Scientist: The target is a FeoA-like domain protein from Chloroflexota, of a family linked to ferrous iron transport: MVLIDAECGQSVRIISYTGGHGVISKLRQLSLMPGDSVQIVKKAPLRGPVLIESQGRSVALGRGIAARVQVEVI

The starting design is a nanobody, numbered sequentially along its chain: QVQLQESGGGLVQAGGSLRLSCAASGSIFIPLPIGWYRQAPGKQRELLASITYFGRTNYADSVKDRFTISRDNAKNTVYLQINSLKPEDTAVYYCNSIVLAYDYGRYDYWGQGTQVTVSS

A model of the two together, with the target as the first chain:
């Protein structure tokens, strides 16, 4: 499944990304790497960003980027 | 936009306790991770404790036995219980939230601060 489709409160593990080097590089700068676990905090209304918690940090991703992150529910 | 408001400071005798509150508000609000900092006159601001949305906590070693951070997500409020206060705990106490954004780097949100004064 993709990260945008996970429900608020779910924990998921990152499997992979779809996208070019720029997307992958930015996700690595945010410490969002394959094997990492994240929790879905909230999806802002009106197609706003997705807020997740990863390794004690809060990260906001646009929904387009959240659709490029492959995850599995854990 | 997020707004943070601290409260609960004041004058207290050494050995006393206070409970500080950090209330978050804004047009779309989401419980946020909160860090508590303090800054005494002439000193650098120091991180004391932090709590994530899901309740994971961290403490500076200097305060971990005396300070307790907690949150009430229904009220969008984070508390810092500060016990066994000493005159060297006198400072302005701030709450802060940091969000890392994919497109824009990072956003820092700060409250105005609440004064804690510990008399000997």
């Amino acid at each position: 499944m993709v990260l945008i489709d996970a429900e608020c409160g779910q924990s998921v593990r990152i499997i992979s990304y779809t996208g070019g080097h720029g997307v992958i590089s930015k996700l690595r700068q945010l410490s969002l790497m394959p094997g990492d676990s994240v929790q879905i905090v909230k999806k802002a209304p009106l197609r706003g960003p997705v807020l997740i918690e990863s390794q004690g940090r809060s990260v906001a991703l646009g929904r387009g980027i959240a659709a490029r992150v492959q995850v599995e529910v854990i | 936009q997020v707004q943070l408001q601290e409260s609960g400071g004041g004058l207290v005798q050494a050995g006393g306790s206070l409970r500080l509150s950090c209330a978050a508000s804004g047009s779309i609000f989401i419980p946020l991770p909160i860090g508590w900092y303090r800054q005494a006159p002439g000193k650098q601001r120091e991180l004391l404790a932090s709590i994530t949305y899901f309740g994971r906590t961290n403490y500076a070693d200097s305060v971990k036995d005396r300070f307790t951070i907690s949150r009430d997500n229904a009220k969008n409020t984070v508390y810092l219980q500060i016990n066994s206060l000493k005159p060297e705990d006198t400072a302005v106490y701030y709450c802060n939230s940091i969000v890392l954004a994919y497109d824009y780097g990072r956003y820092d949100y700060w409250g105005q601060g609440t004064q804690v004064t510990v008399s000997s």

How does it sit?

Colleague: All the structures and outcomes here are computed predictions, not experimental measurements. The binder's CDR3 pairs backbone to backbone with the target strand at S58 and A60 and reaches the neighboring helices. CDR2 lies against target Q39 to V41 and E53, while CDR1 touches target P45, L51 and S58. This design is our initial template.

Scientist: Binder F54, in CDR2, rests on target Q39, I40, V41 and E53. What does F54V do?

Colleague: The modelled interaction gets much weaker, and no reliable pose emerges. Valine is probably too short to cover the surface that the ring spans.

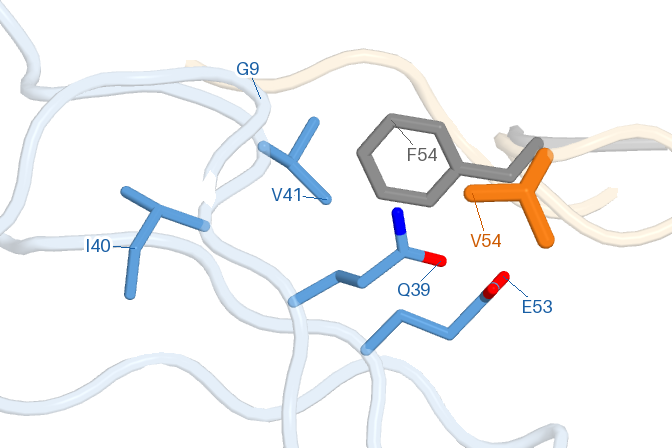
F54V laid onto the earlier pose near target Q39, I40, V41 and E53, with the old side chain gray, the new one orange and target residues blue. Here and below, any dashes link polar atoms that lie close in one sampled model; a bond that most other predictions lack is treated as absent in the text.

Scientist: Binder I98, in CDR3, makes no consistent contact with the target. What about I98D?

Colleague: It is strongly disfavored by the calculation, leaving the placement uncertain. Target contacts don't explain this; perhaps isoleucine supports the loop's shape in a way a charged residue cannot.

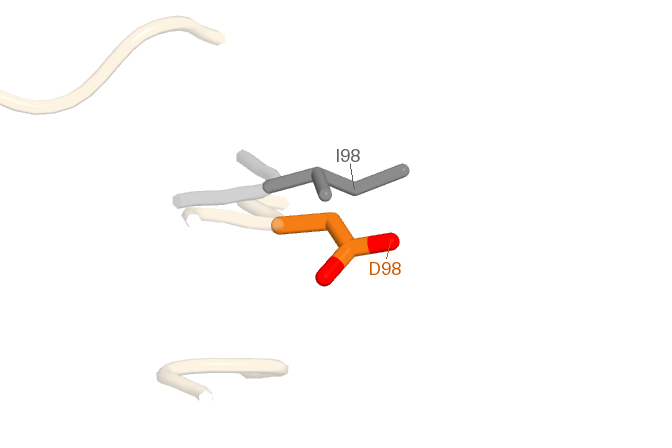
I98D, with no target residue close enough to be drawn.

Scientist: And F54L, replacing the ring that lies on target Q39 to V41 and E53?

Colleague: That design comes out far behind in the prediction, without a dependable pose. Leucine is hydrophobic too, so the ring's flat, broad shape may be what matters.

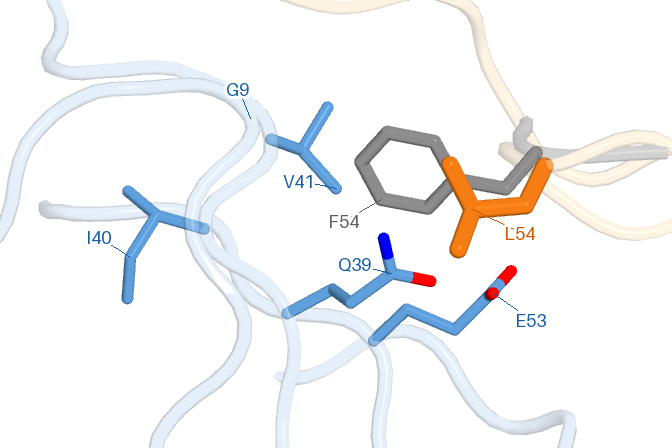
F54L laid onto the earlier pose near target Q39, I40, V41 and E53.

Scientist: Binder A101, in CDR3, only grazes target A60. How does A101D fare?

Colleague: The predicted effect is large and positive, and this design becomes the template. Aspartate settles against target A60, while binder F54 loses its contact with target E53. No salt bridge appears to explain the gain; aspartate might stabilize the loop's conformation.

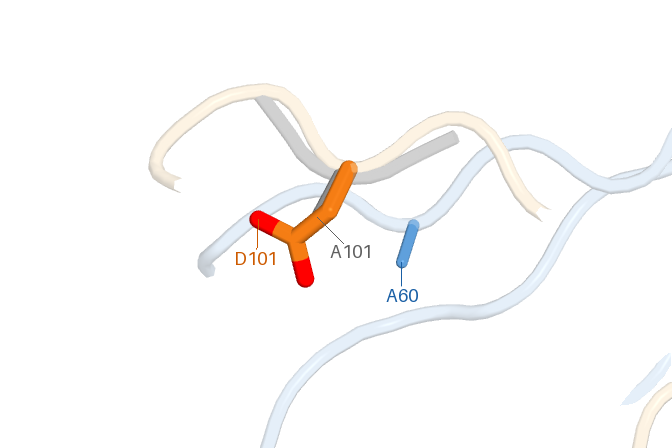
A101D beside target A60.

Scientist: Binder F54 now touches target G9, Q39, I40 and V41. What happens with F54I?

Colleague: The modelled interaction gets weaker. Isoleucine keeps only the contact with target Q39, suggesting that a branched chain cannot reach across the patch.

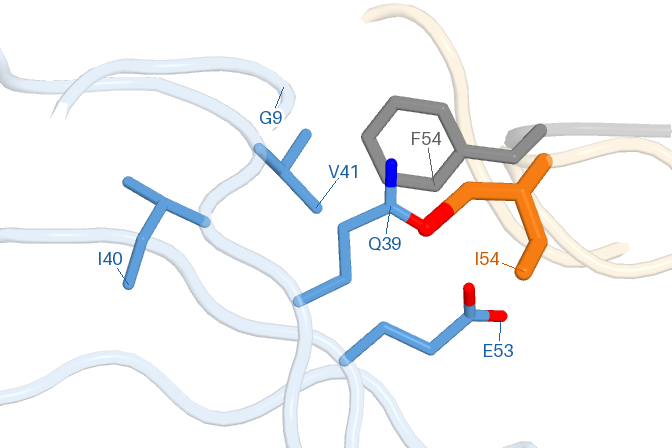
F54I with target G9, Q39, I40, V41 and E53.

Scientist: Binder Y102, in CDR3, lies among target K26, L27, L30, L61 and I65, with hydrogen bonds involving the backbone to K26 and A60. What about Y102F?

Colleague: It comes out behind in the prediction. Phenylalanine keeps all those contacts and adds target V23, and binder F54 regains target E53. The contacts don't account for the loss, though the hydroxyl may suit the polar edge of this hydrophobic site.

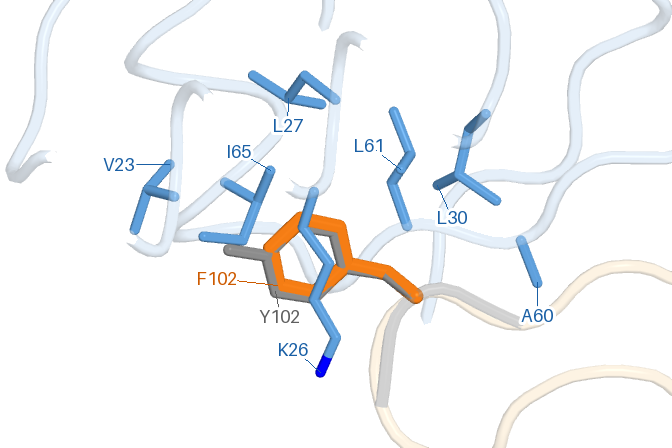
Y102F among target V23, K26, L27, L30, A60, L61 and I65.

Scientist: Binder Y53, in CDR2, leans on target V41 and has a backbone hydrogen bond with target E53. Does Y53W change anything?

Colleague: The prediction is essentially level, so the template stays. Tryptophan makes the same contacts, and its extra bulk seems to find nothing more to grip.

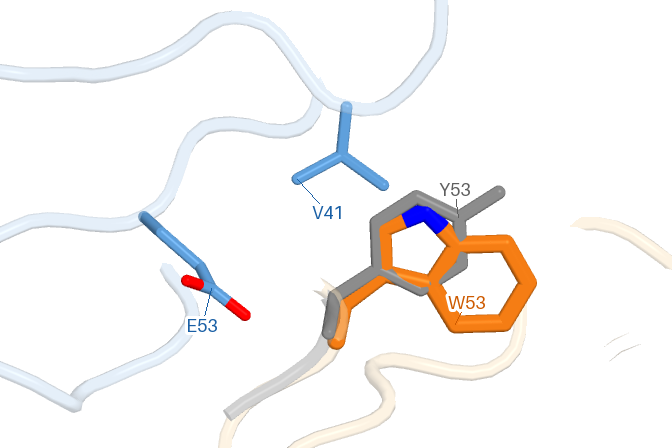
Y53W beside target V41 and E53.

Scientist: What of F54D, where the ring meets target G9 and Q39 to V41?

Colleague: The calculation heavily disfavors it and yields no trustworthy pose. Aspartate gives up the ring's surface and would put a negative charge near target V41 and E53, both plausible costs.

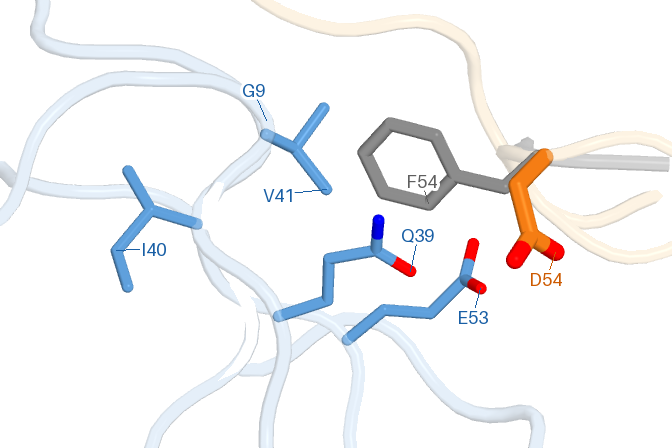
F54D laid onto the earlier pose near target G9, Q39, I40, V41 and E53.

Scientist: Binder L100, in CDR3, contacts target L30, R57 and V59, and its backbone pairs with S58 and A60. How does L100K do?

Colleague: The predicted effect is sharply negative, and the pose becomes unreliable. Lysine would bring a positive charge into a largely hydrophobic spot beside target R57, which may unsettle the strand pairing too.

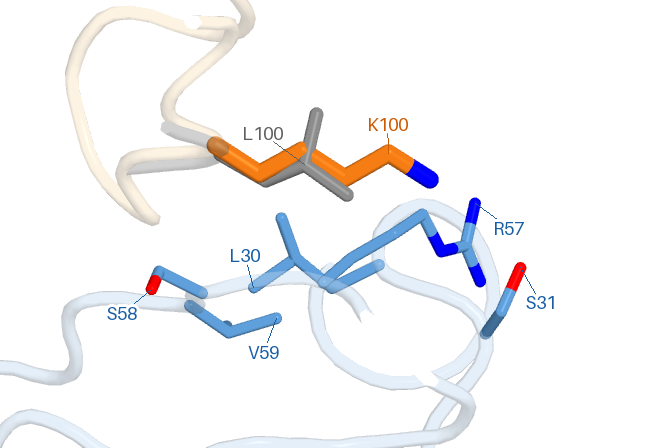
L100K with target L30, S31, R57, S58 and V59.

Scientist: Binder V99, also in CDR3, sits against target S58. What does V99L give?

Colleague: The modelled interaction gets stronger, and V99L joins A101D in the template. Leucine still touches target S58, and binder P33 picks up target G56. The longer side chain may fill the space more snugly and nudge CDR1 into place.

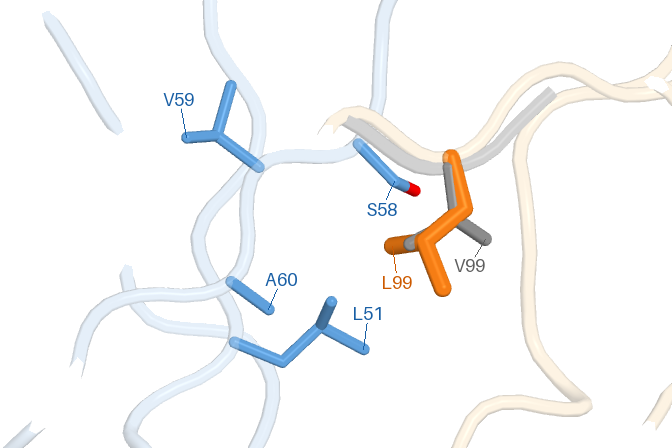
V99L near target L51, S58, V59 and A60.

Scientist: Binder Y53 still meets target V41 and E53. What about Y53K?

Colleague: It falls far behind in the prediction, with no well-defined placement. Since tryptophan is tolerated, the position seems to need a ring against target V41, which flexible, charged lysine cannot supply.

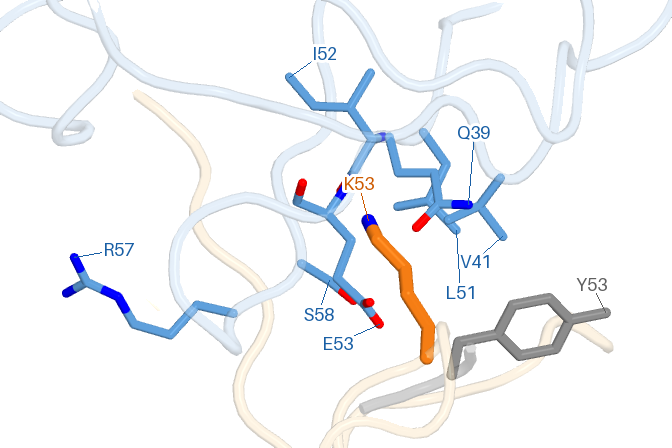
Y53K laid onto the earlier pose near target V41, L51, E53 and R57.

Scientist: How does F54L fare on this template, with the ring on target G9 and Q39 to V41?

Colleague: It is disfavored by the calculation, though this time a pose holds. Leucine touches only target Q39, and binder P33 loses target G56. The mutations carried forward may steady the complex without making up for the ring.

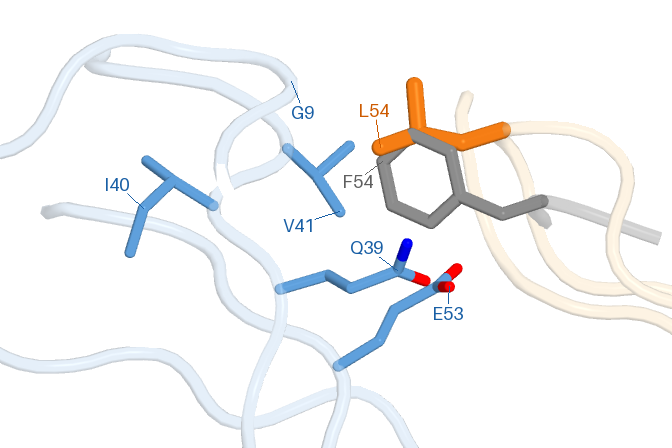
F54L with target G9, Q39, I40, V41 and E53.

Scientist: And Y102D, where tyrosine meets target K26, L27, L30, L61 and I65 and bonds to the backbone of A60?

Colleague: The modelled interaction weakens greatly, and no convincing pose remains. Aspartate probably leaves the hydrophobic site unfilled, a cost that the nearby positive charge of target K26 would not repay.

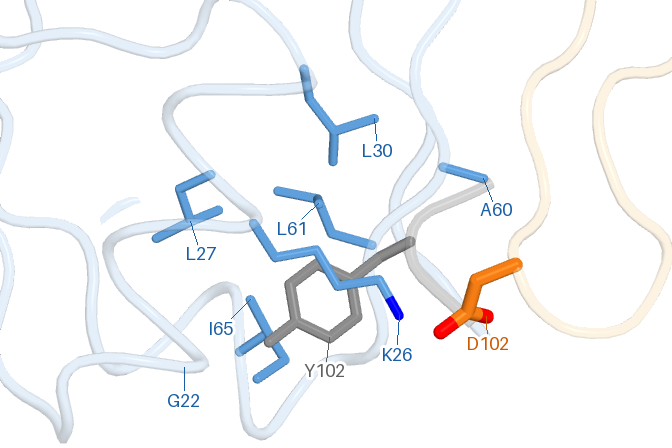
Y102D laid onto the earlier pose near target K26, L27, L30, A60, L61 and I65.

Scientist: Binder D101 rests against target A60. What does D101L do?

Colleague: Here the predicted effect is strongly negative. Leucine only brushes target A60, as alanine does. With both a small and a large nonpolar residue trailing aspartate, its polarity or charge seems more relevant than bulk.

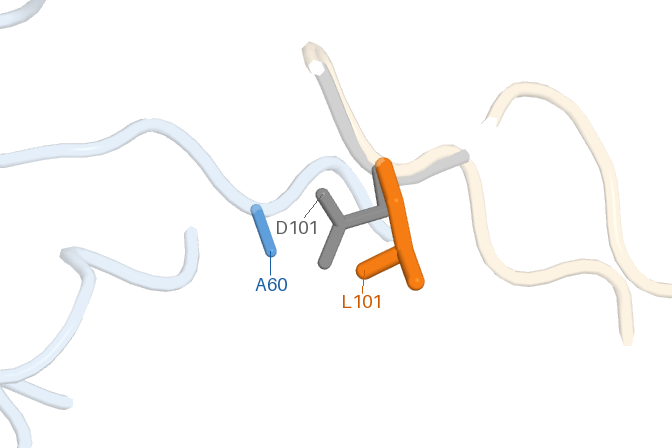
D101L beside target A60.

Scientist: What about F54Q, in place of the ring on target G9 and Q39 to V41?

Colleague: This design comes out behind in the prediction. Glutamine touches target Q39 and hydrogen-bonds to it, but loses the rest of the patch. The bond apparently cannot replace broad aromatic packing.

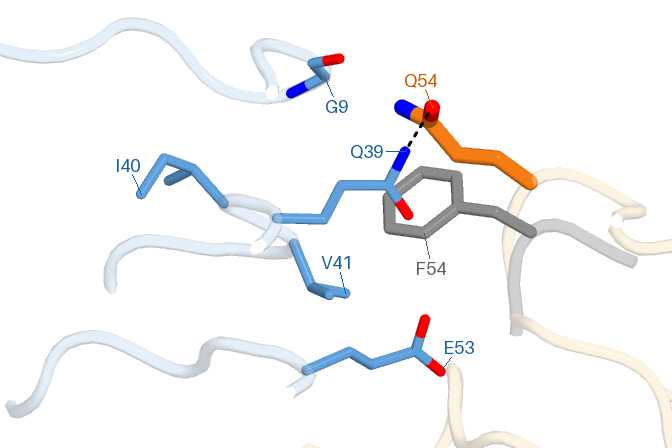
F54Q with target G9, Q39, I40, V41 and E53.

Scientist: Binder P31, in CDR1, lies against target V41. How does P31D turn out?

Colleague: It is favored by the calculation and is carried forward. Aspartate trades the contact with target V41 for a salt bridge with target K42. That charge pairing likely drives the gain, although removing proline could also relax the loop.

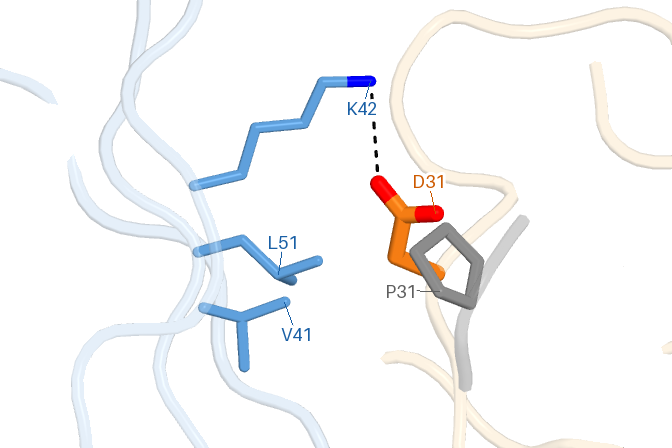
P31D near target V41, K42 and L51.

Scientist: Which design is best overall?

Colleague: The one carrying P31D+V99L+A101D, which comes out far ahead of the start in the prediction: QVQLQESGGGLVQAGGSLRLSCAASGSIFIDLPIGWYRQAPGKQRELLASITYFGRTNYADSVKDRFTISRDNAKNTVYLQINSLKPEDTAVYYCNSILLDYDYGRYDYWGQGTQVTVSS

Its interface is modelled with confidence. In CDR1, binder I28 now has a backbone hydrogen bond with target K42, and binder F29 lies on target A44, P49 and L51.

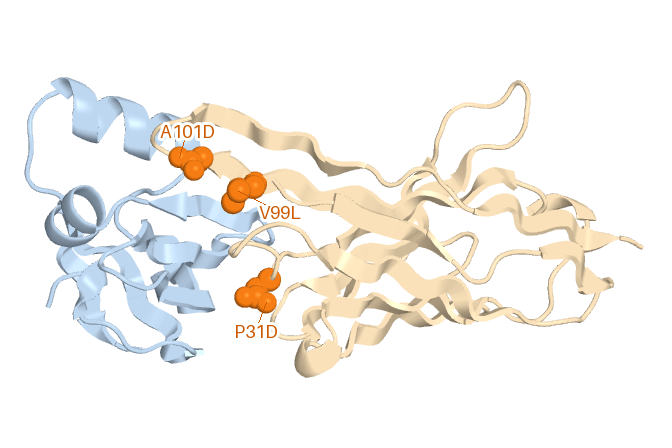
The whole final complex, with the target pale blue, the binder pale orange and side chains that differ from the start as orange spheres.

Scientist: So what does this target want from a binder?

Colleague: The predictions favor a CDR3 that pairs with the backbone of target S58 and A60, with binder L100 against target L30 and V59, and binder Y102 against the helices, where tyrosine beats phenylalanine. In CDR2 they favor aromatic rings: phenylalanine at binder position 54 across target G9 and Q39 to V41, and tyrosine or tryptophan at binder position 53 against target V41. They also prefer binder L99 beside target S58, binder D31 facing target K42, and binder D101, for reasons the contacts leave unclear.

They argue against smaller or polar replacements for binder F54, nonpolar residues at binder position 101, and charges like those tried at binder positions 53, 98, 100 and 102, even though I98 has no steady contact with the target.